Nanobody substitutions against a cupin domain-containing protein

The target is a cupin domain-containing protein from Actinomycetota.

Target sequence: MGATLYELAPDAPETRMHMHFGAEEMFFVLSGRPLFRNQQGNEELAPGDFVFCPEGRAGLHTFSNPTEEPAQILAISAGSFPDVVAYPEHGYAWVATRDPDPELLARGGDPGIIARFEIPIE

Starting nanobody, numbered sequentially along the chain: QVQLVESGGGLVQAGGSLRLSCAASGRTSNIYYMAWFRQAPGKEREFVAAVNVDGNPKYADSVKGRFTISRDNAKNTVFLQMNSLKPEDTAVYYCAAIAWDSGYLPGRFLVYWGQGTQVTVSS

Co-folded model of the target and the binder:
Amino acid sequence: MGATLYELAPDAPETRMHMHFGAEEMFFVLSGRPLFRNQQGNEELAPGDFVFCPEGRAGLHTFSNPTEEPAQILAISAGSFPDVVAYPEHGYAWVATRDPDPELLARGGDPGIIARFEIPIE
Amino acid sequence: QVQLVESGGGLVQAGGSLRLSCAASGRTSNIYYMAWFRQAPGKEREFVAAVNVDGNPKYADSVKGRFTISRDNAKNTVFLQMNSLKPEDTAVYYCAAIAWDSGYLPGRFLVYWGQGTQVTVSS
Repeated sequence: MGATLYELAPDAPETRMHMHFGAEEMFFVLSGRPLFRNQQGNEELAPGDFVFCPEGRAGLHTFSNPTEEPAQILAISAGSFPDVVAYPEHGYAWVATRDPDPELLARGGDPGIIARFEIPIE
Repeated sequence: QVQLVESGGGLVQAGGSLRLSCAASGRTSNIYYMAWFRQAPGKEREFVAAVNVDGNPKYADSVKGRFTISRDNAKNTVFLQMNSLKPEDTAVYYCAAIAWDSGYLPGRFLVYWGQGTQVTVSS
């Protein structure tokens, strides 16, 4: 289980919309009014709000901050490795490991990504 | 940001020894691996050795038994003791740090590189 404090700058654009097949996430808004997008559409969040992103398509999401003030979000995650992270709007997925392999750096690779492959663009 | 500064390179005769150091500064609390790579002229960069935060080392086959990597977590410094040096060990040696990204999911890593230090092994 992990937790990360995430800060979105004023006018921060969307991160890439994605879903995890090996992890689930919960996001708790500490400050600001970030914009959350999932398959149901956009939702402006406020301090004290939280959203749950389960494994798979039901957890497909992205965040942005189309405001003039920063937003802070506490991200809490639980899952198993390897994880598969899919980016349907961009047509790719990757297999992520918790145990990075430093030898992969010699070939210019990401030490935590053991595979990447194409998926249908949605 | 993490900054890495290597030292200890130089010219040495075959059979000799050198000790490389790499000091990390900045936001070092998320560093998981510190590692050494090398690149000889006309060759691709190759892995030499790495050590994780728990002190567990990994070595390339070409250096196993001759090189020892170690880490001082209090000083955020990694060392590479190079013994029984051969002319084929001649290269620029680069320090690298693999850190967890401060993003919201584990399994993403940031990689930092030093500027390199020359090691030349003469016959």

All structures and binding effects described here are computed, not measured.

(1) The first design changes the nanobody's Y to H at position 32, Y to F at 104 and F to Y at 109. Y32 rests on target P100, Y104 on target Y6, and F109 on target P100 and G112. It scores below the starting nanobody, which remains the working design. No reliable pose emerges to explain the decline.

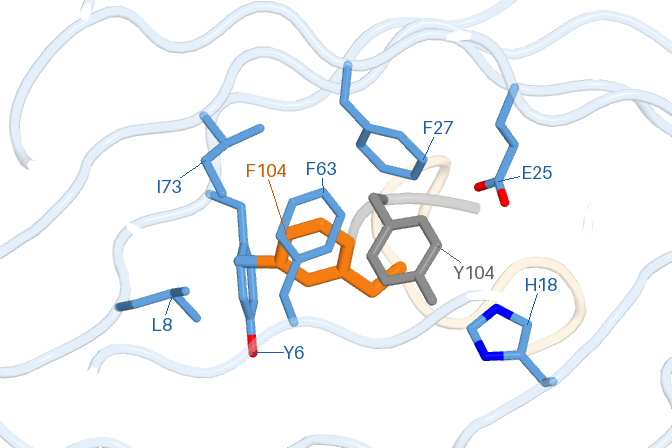
Y to F at position 104 near target Y6, H18 and F27, with the old side chain gray, the new one orange and target residues blue. Only one of the repeated predictions is pictured each time, with dashes for its possible hydrogen bonds; the discussion ignores those that don't recur across predictions.

(2) The substitutions are Y to F at position 33, K to N at 58 and S to A at 102. Y33 lies against target P100 and P102, K58 contacts target P102 and forms a salt bridge with target D101, and S102 grazes target T4. Predicted affinity falls, and the design is dropped. Its pose is uncertain, but losing the lysine's charge may contribute.

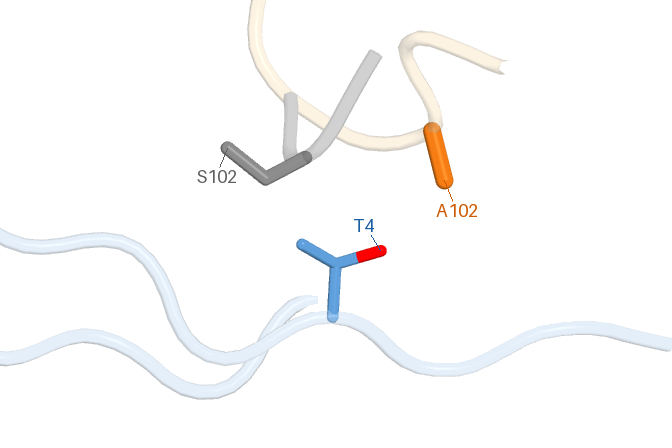
S to A at position 102 beside target T4, with the variant laid onto the earlier design's pose.

(3) This design changes W to R at position 100 and F to W at 109, both in the CDR3 loop. W100 has no steady partner, while F109 meets target P100 and G112. The pair is predicted to boost binding and enters the working design. R100 also lacks a steady partner, and W109 covers target P100 and P111. Y32 gains contact with target D99, and Y104 a hydrogen bond to target H61. Tryptophan's broader ring may suit the prolines, although neither substitution is tested alone.

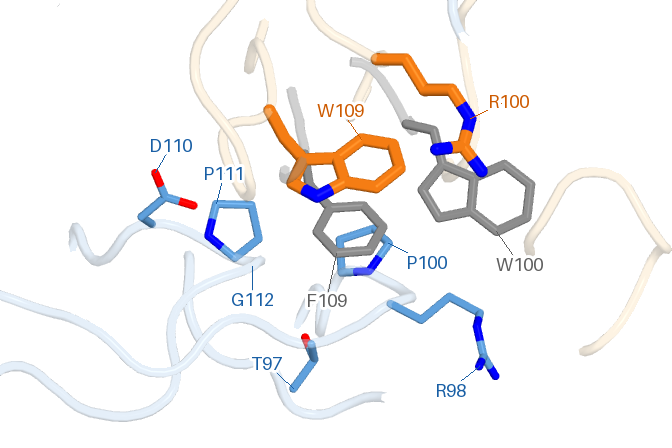
F to W at position 109 and W to R at 100, with target P100, P111 and G112.

(4) Next come G to P at position 107 and V to W at 111. G107 skims target A96, D110, G112 and I113, while V111 sits against target L105 and P111. The predicted effect is strongly negative, and the working design stands. With no dependable pose, contacts cannot explain the loss.

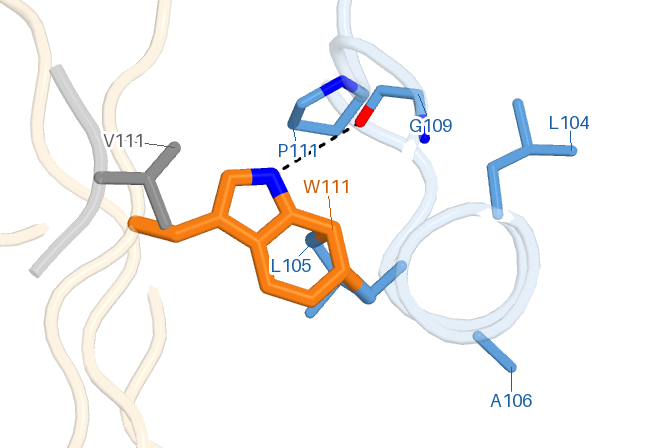
V to W at position 111, with target L105, A106 and P111.

(5) This design combines Y to I at position 32, Y to K at 33 and S to L at 102. Y32 contacts target D99 and P100, Y33 contacts target P100 and P102, and S102 brushes target L5, Y6 and E7. It scores about level with the working design and is not kept. I32 and K33 retain the proline contacts, K33 adds a salt bridge to target D99 and a hydrogen bond to the target P100 backbone, and L102 pairs backbones with target E7. These gains may only offset the lost aromatic rings.

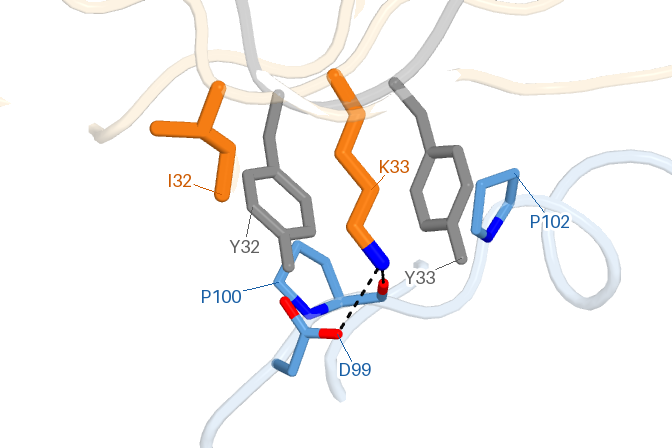
Y to K at position 33 and Y to I at 32, with target D99, P100 and P102.

(6) The substitutions are Y to F at position 33, I to M at 98 and V to I at 111. Y33 meets target P100 and P102, V111 meets target L105 and P111, and I98 spans both patches. Predicted affinity falls sharply, so none is retained. The pose is unresolved, but flexible methionine may fill this central site less well than branched isoleucine.

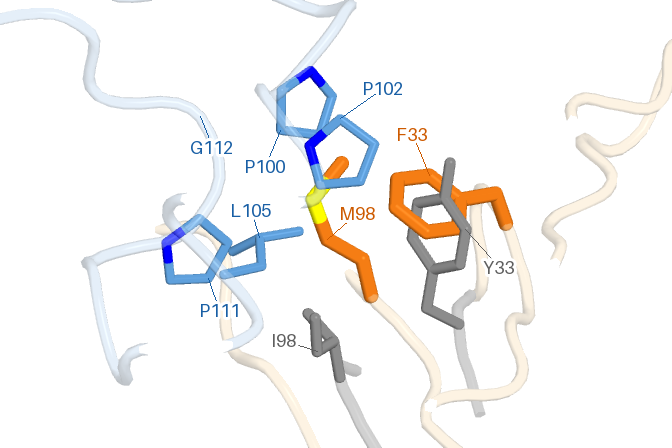
I to M at position 98 and Y to F at 33, with target P100, P102, L105 and P111.

(7) Here the nanobody changes L to D at position 105, R to N at 108 and W to I at 109. Its L105 touches target T15, R108 has no steady partner, and W109 covers target P100 and P111. The design scores far below the working design and is discarded. No trustworthy pose results, though removing the ring from the prolines is a plausible cost.

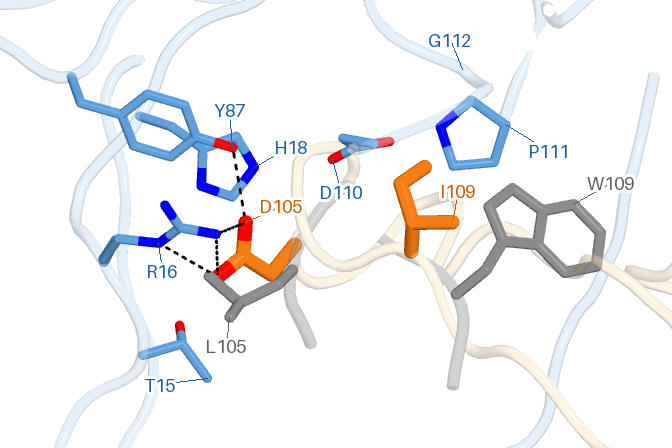
L to D at position 105 and W to I at 109, with target T15, R16 and P111.

(8) This design carries Y to T at position 32, Y to F at 104 and G to N at 107. Y32 contacts target D99 and P100, and G107 skims the surface around target A96. Y104 lies among target Y6, H18, F27 and H61, hydrogen bonding to the histidines. Predicted affinity is essentially unchanged, and the working design stays. T32 and F104 make only glancing contact, while N107 settles on target A96 and nanobody L105 reaches target R16, possibly in compensation.

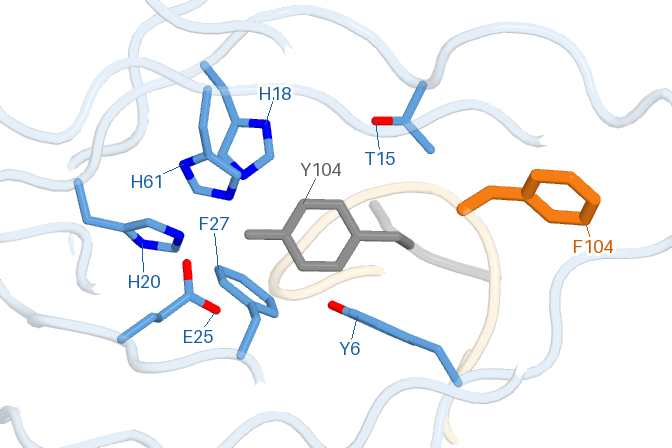
Y to F at position 104, with target Y6, T15, H18 and H61.

(9) The substitutions are Y to F at position 104, L to M at 105 and V to I at 111. The old residues contact, respectively, the target's aromatic cluster around Y6, target T15, and target L105 and P111. The predicted effect is neutral, and none is adopted. F104 nestles among target Y6, L8, T15, F27, F63 and I73, M105 reaches target R16, Y87 and W94, and I111 keeps valine's partners. Added nonpolar contact may balance the lost hydrogen bonds.

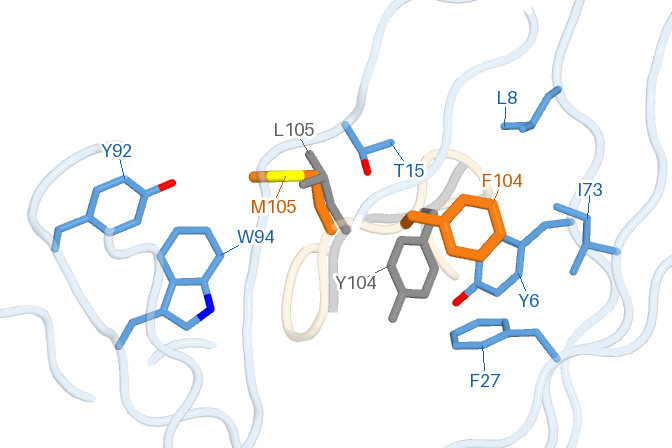
Y to F at position 104 and L to M at 105, with target Y6, F27, I73 and W94.

(10) Next are Y to S at position 33, I to W at 98 and W to Y at 109. All three old residues touch target P100, and together they cover target P102, L105 and P111. The set is predicted to diminish binding greatly and is dropped. The model gives no firm pose, but resizing these side chains together may spoil the fit around the prolines.

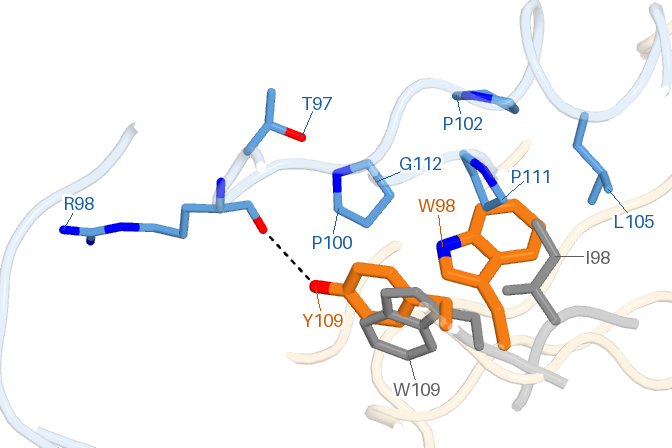
I to W at position 98 and W to Y at 109, with target P100, P102, L105 and P111.

(11) This design changes Y to S at position 104, G to P at 107 and W to L at 109. Y104 occupies the target's aromatic cluster, G107 lightly touches the area around target A96, and W109 covers target P100 and P111. Predicted affinity falls steeply, leaving the working design in place. The pose is uncertain, although loss of W109 recurs as a possible cause.

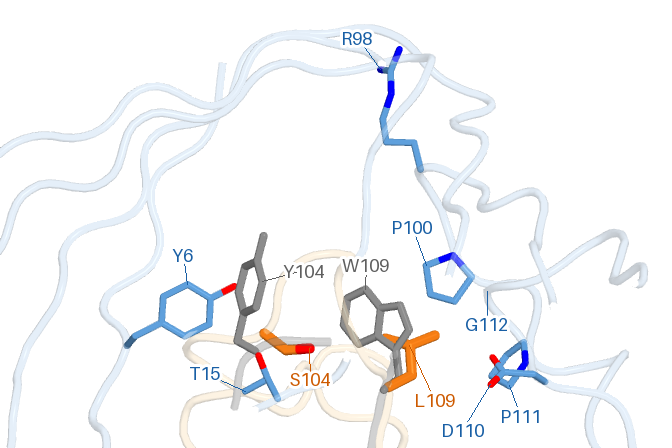
Y to S at position 104 and W to L at 109, with target Y6, P100 and P111.

(12) The substitutions are G to E at position 103, which grazes target Y6, and L to Y at 105, which rests on target T15. The design scores about the same as the working design and is set aside. E103 and Y105 keep those same partners, suggesting that their extra bulk finds little use.

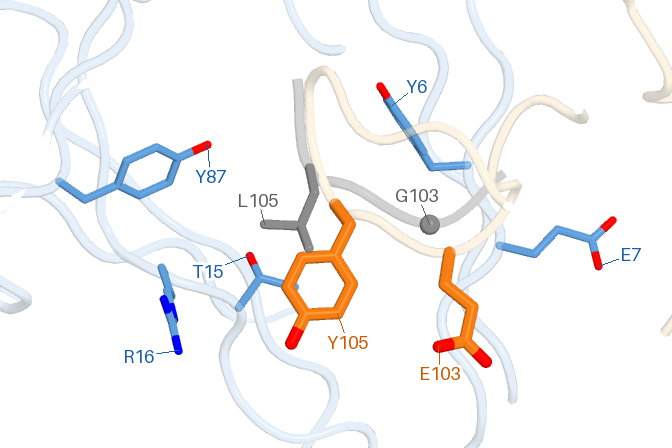
L to Y at position 105 and G to E at 103, with target Y6 and T15.

(13) This design combines A to D at position 50, G to E at 107 and R to Y at 108. A50 lies against target P102, G107 skims target D110 and nearby residues, and R108 has no steady contact. The predicted effect is negative, and nothing is kept. No reliable pose is available, but added negative charge may be unwelcome near target D101, E103 and D110.

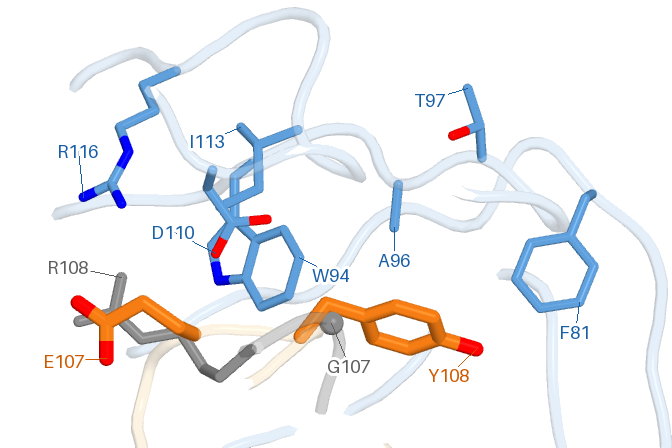
R to Y at position 108 and G to E at 107, with target W94, A96 and D110.

(14) Here the substitutions are S to V at position 102 and W to I at 109. S102 brushes target L5, Y6 and E7, and W109 covers target P100 and P111. The design scores far below the working design and is discarded. Its pose is unresolved, but every design replacing W109 fares much worse, which implicates the tryptophan without isolating it.

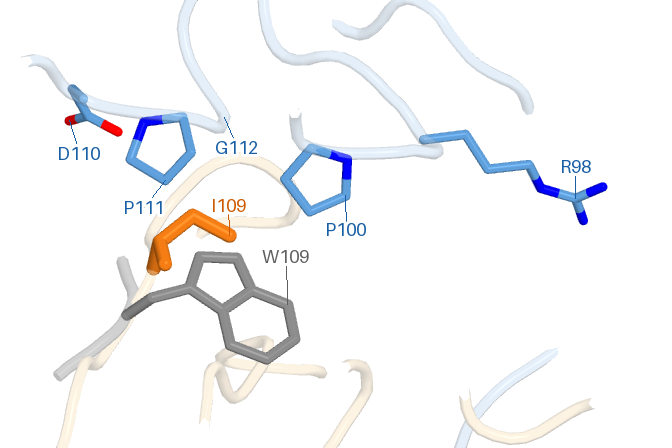
W to I at position 109, with target P100, P111 and G112.

(15) This design changes Y to M at position 33, S to T at 102 and V to W at 111. Y33 meets target P100 and P102, S102 brushes target L5 through E7, and V111 contacts target L105 and P111. Predicted affinity rises sharply, making this the working design. M33 rests on target P102, T102 forms a backbone hydrogen bond with target E7, and W111 spreads over target L105, D110 and P111. Nanobody L105 takes over from Y104 against target Y6. The large ring at 111 may help, but its presence in design 4 suggests that any benefit depends on the accompanying residues.

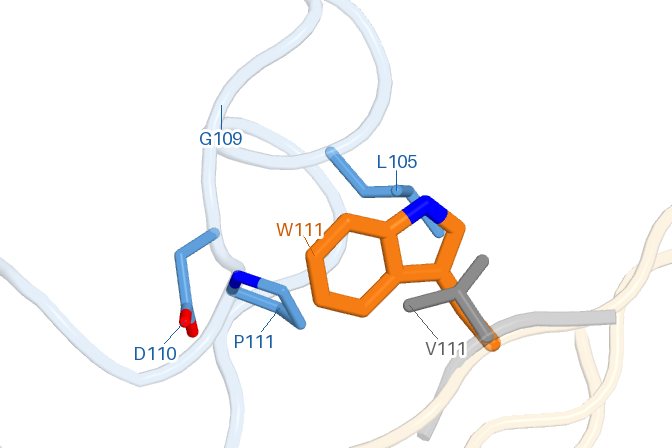
V to W at position 111, with target L105, D110 and P111.

(16) The substitutions are G to S at position 103, L to M at 105 and G to P at 107. G103 grazes target E7 and L8, and nanobody L105 contacts target Y6, L8 and F63. Backbone hydrogen bonds link that leucine to target T15 and G107 to target Y6. The set is predicted to boost binding and joins the working design. S103 has no steady partner, M105 lies among target Y6, T15, F27 and F63, and P107 rests on target Y6. R108 gains target W94, while T102 trades its hydrogen bond for contact with target T4. Replacing glycines may stiffen this loop usefully, although P107 also appears in the much poorer designs 4 and 11.

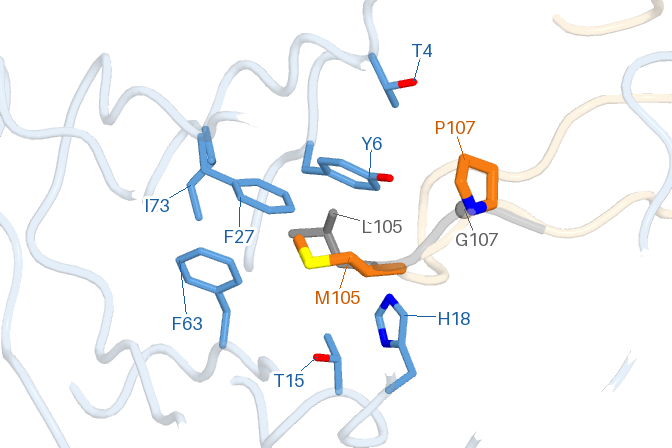
L to M at position 105 and G to P at 107, with target Y6, T15, F27 and F63.

(17) Next come Y to S at position 104 and R to F at 108. Y104 now only grazes target Y6, while R108 lies on target W94 and forms a salt bridge with target D110. Predicted affinity falls, and the working design stands. S104 makes faint contact, F108 has no steady partner, and P106 shifts from target H20 to Y87. Losing the arginine's interactions is a likely cost.

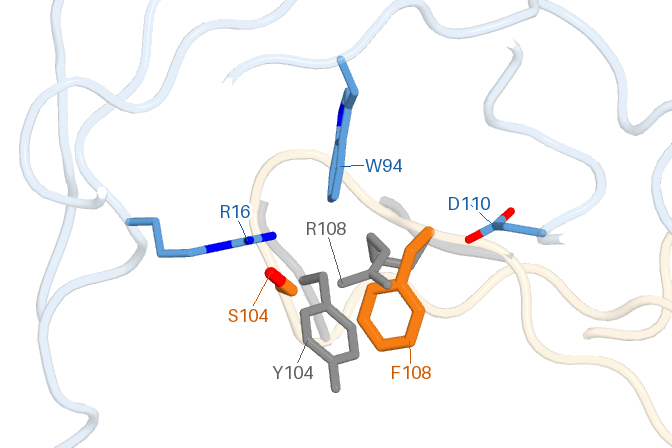
R to F at position 108 and Y to S at 104, with target R16, W94 and D110.

(18) This design carries Y to W at position 32, Y to Q at 104 and R to Y at 108. Y32 hydrogen bonds to target D99 and touches target P100, Y104 grazes target Y6, and R108 engages target W94 and D110. It scores below the working design and is dropped. W32 keeps its neighbors without the hydrogen bond, Q104 stays peripheral, and Y108 finds no steady contact. The missing salt bridge may again contribute.

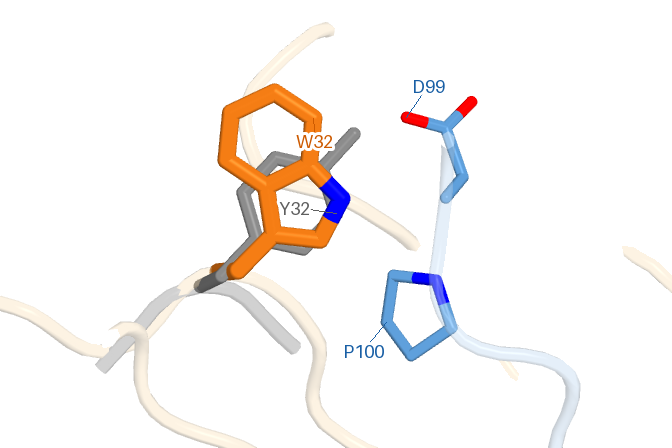
Y to W at position 32, with target D99 and P100.

Design 16 is the best overall, scoring far above the starting nanobody with a confidently predicted interface. It carries the substitutions of designs 3, 15 and 16.

Final sequence: QVQLVESGGGLVQAGGSLRLSCAASGRTSNIYMMAWFRQAPGKEREFVAAVNVDGNPKYADSVKGRFTISRDNAKNTVFLQMNSLKPEDTAVYYCAAIARDTSYMPPRWLWYWGQGTQVTVSS

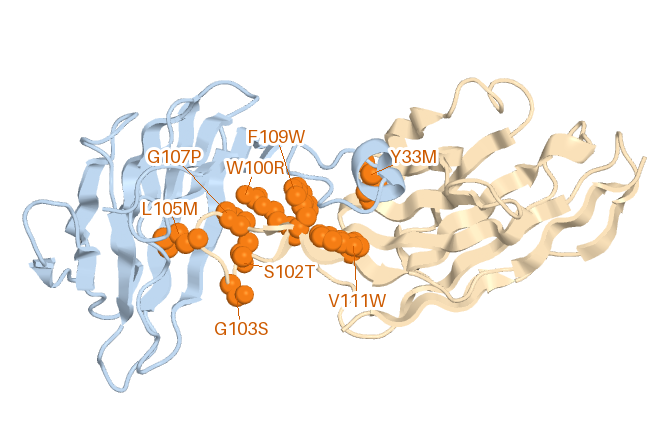
The final complex, with the target pale blue, the nanobody pale orange and side chains that differ from the start as orange spheres.

The predictions favor a binder that covers target P100, P102, L105 and P111 with aromatic and nonpolar side chains. Nanobody I98, W109 and W111 supply this cover, supported by Y32, M33 and the framework residues F37, F47 and W113. Beside it, they favor positive charges facing aspartates, with K58 at target D101 and R108 at target D110. On the target's strands, flexible, nonpolar M105 fits among target Y6, F27 and F63, while nanobody P106 meets target H18 and H20 and nanobody P107 meets target Y6.

The predictions disfavor designs that shrink W109, replace I98, remove the charge at 58 or 108, or add acids at 50 and 107. Positions 32 and 104 tolerate some variation, whereas W111 and P107 are favored only in certain combinations. Because every design changes several residues, these preferences are firmer for the combinations than for any single substitution.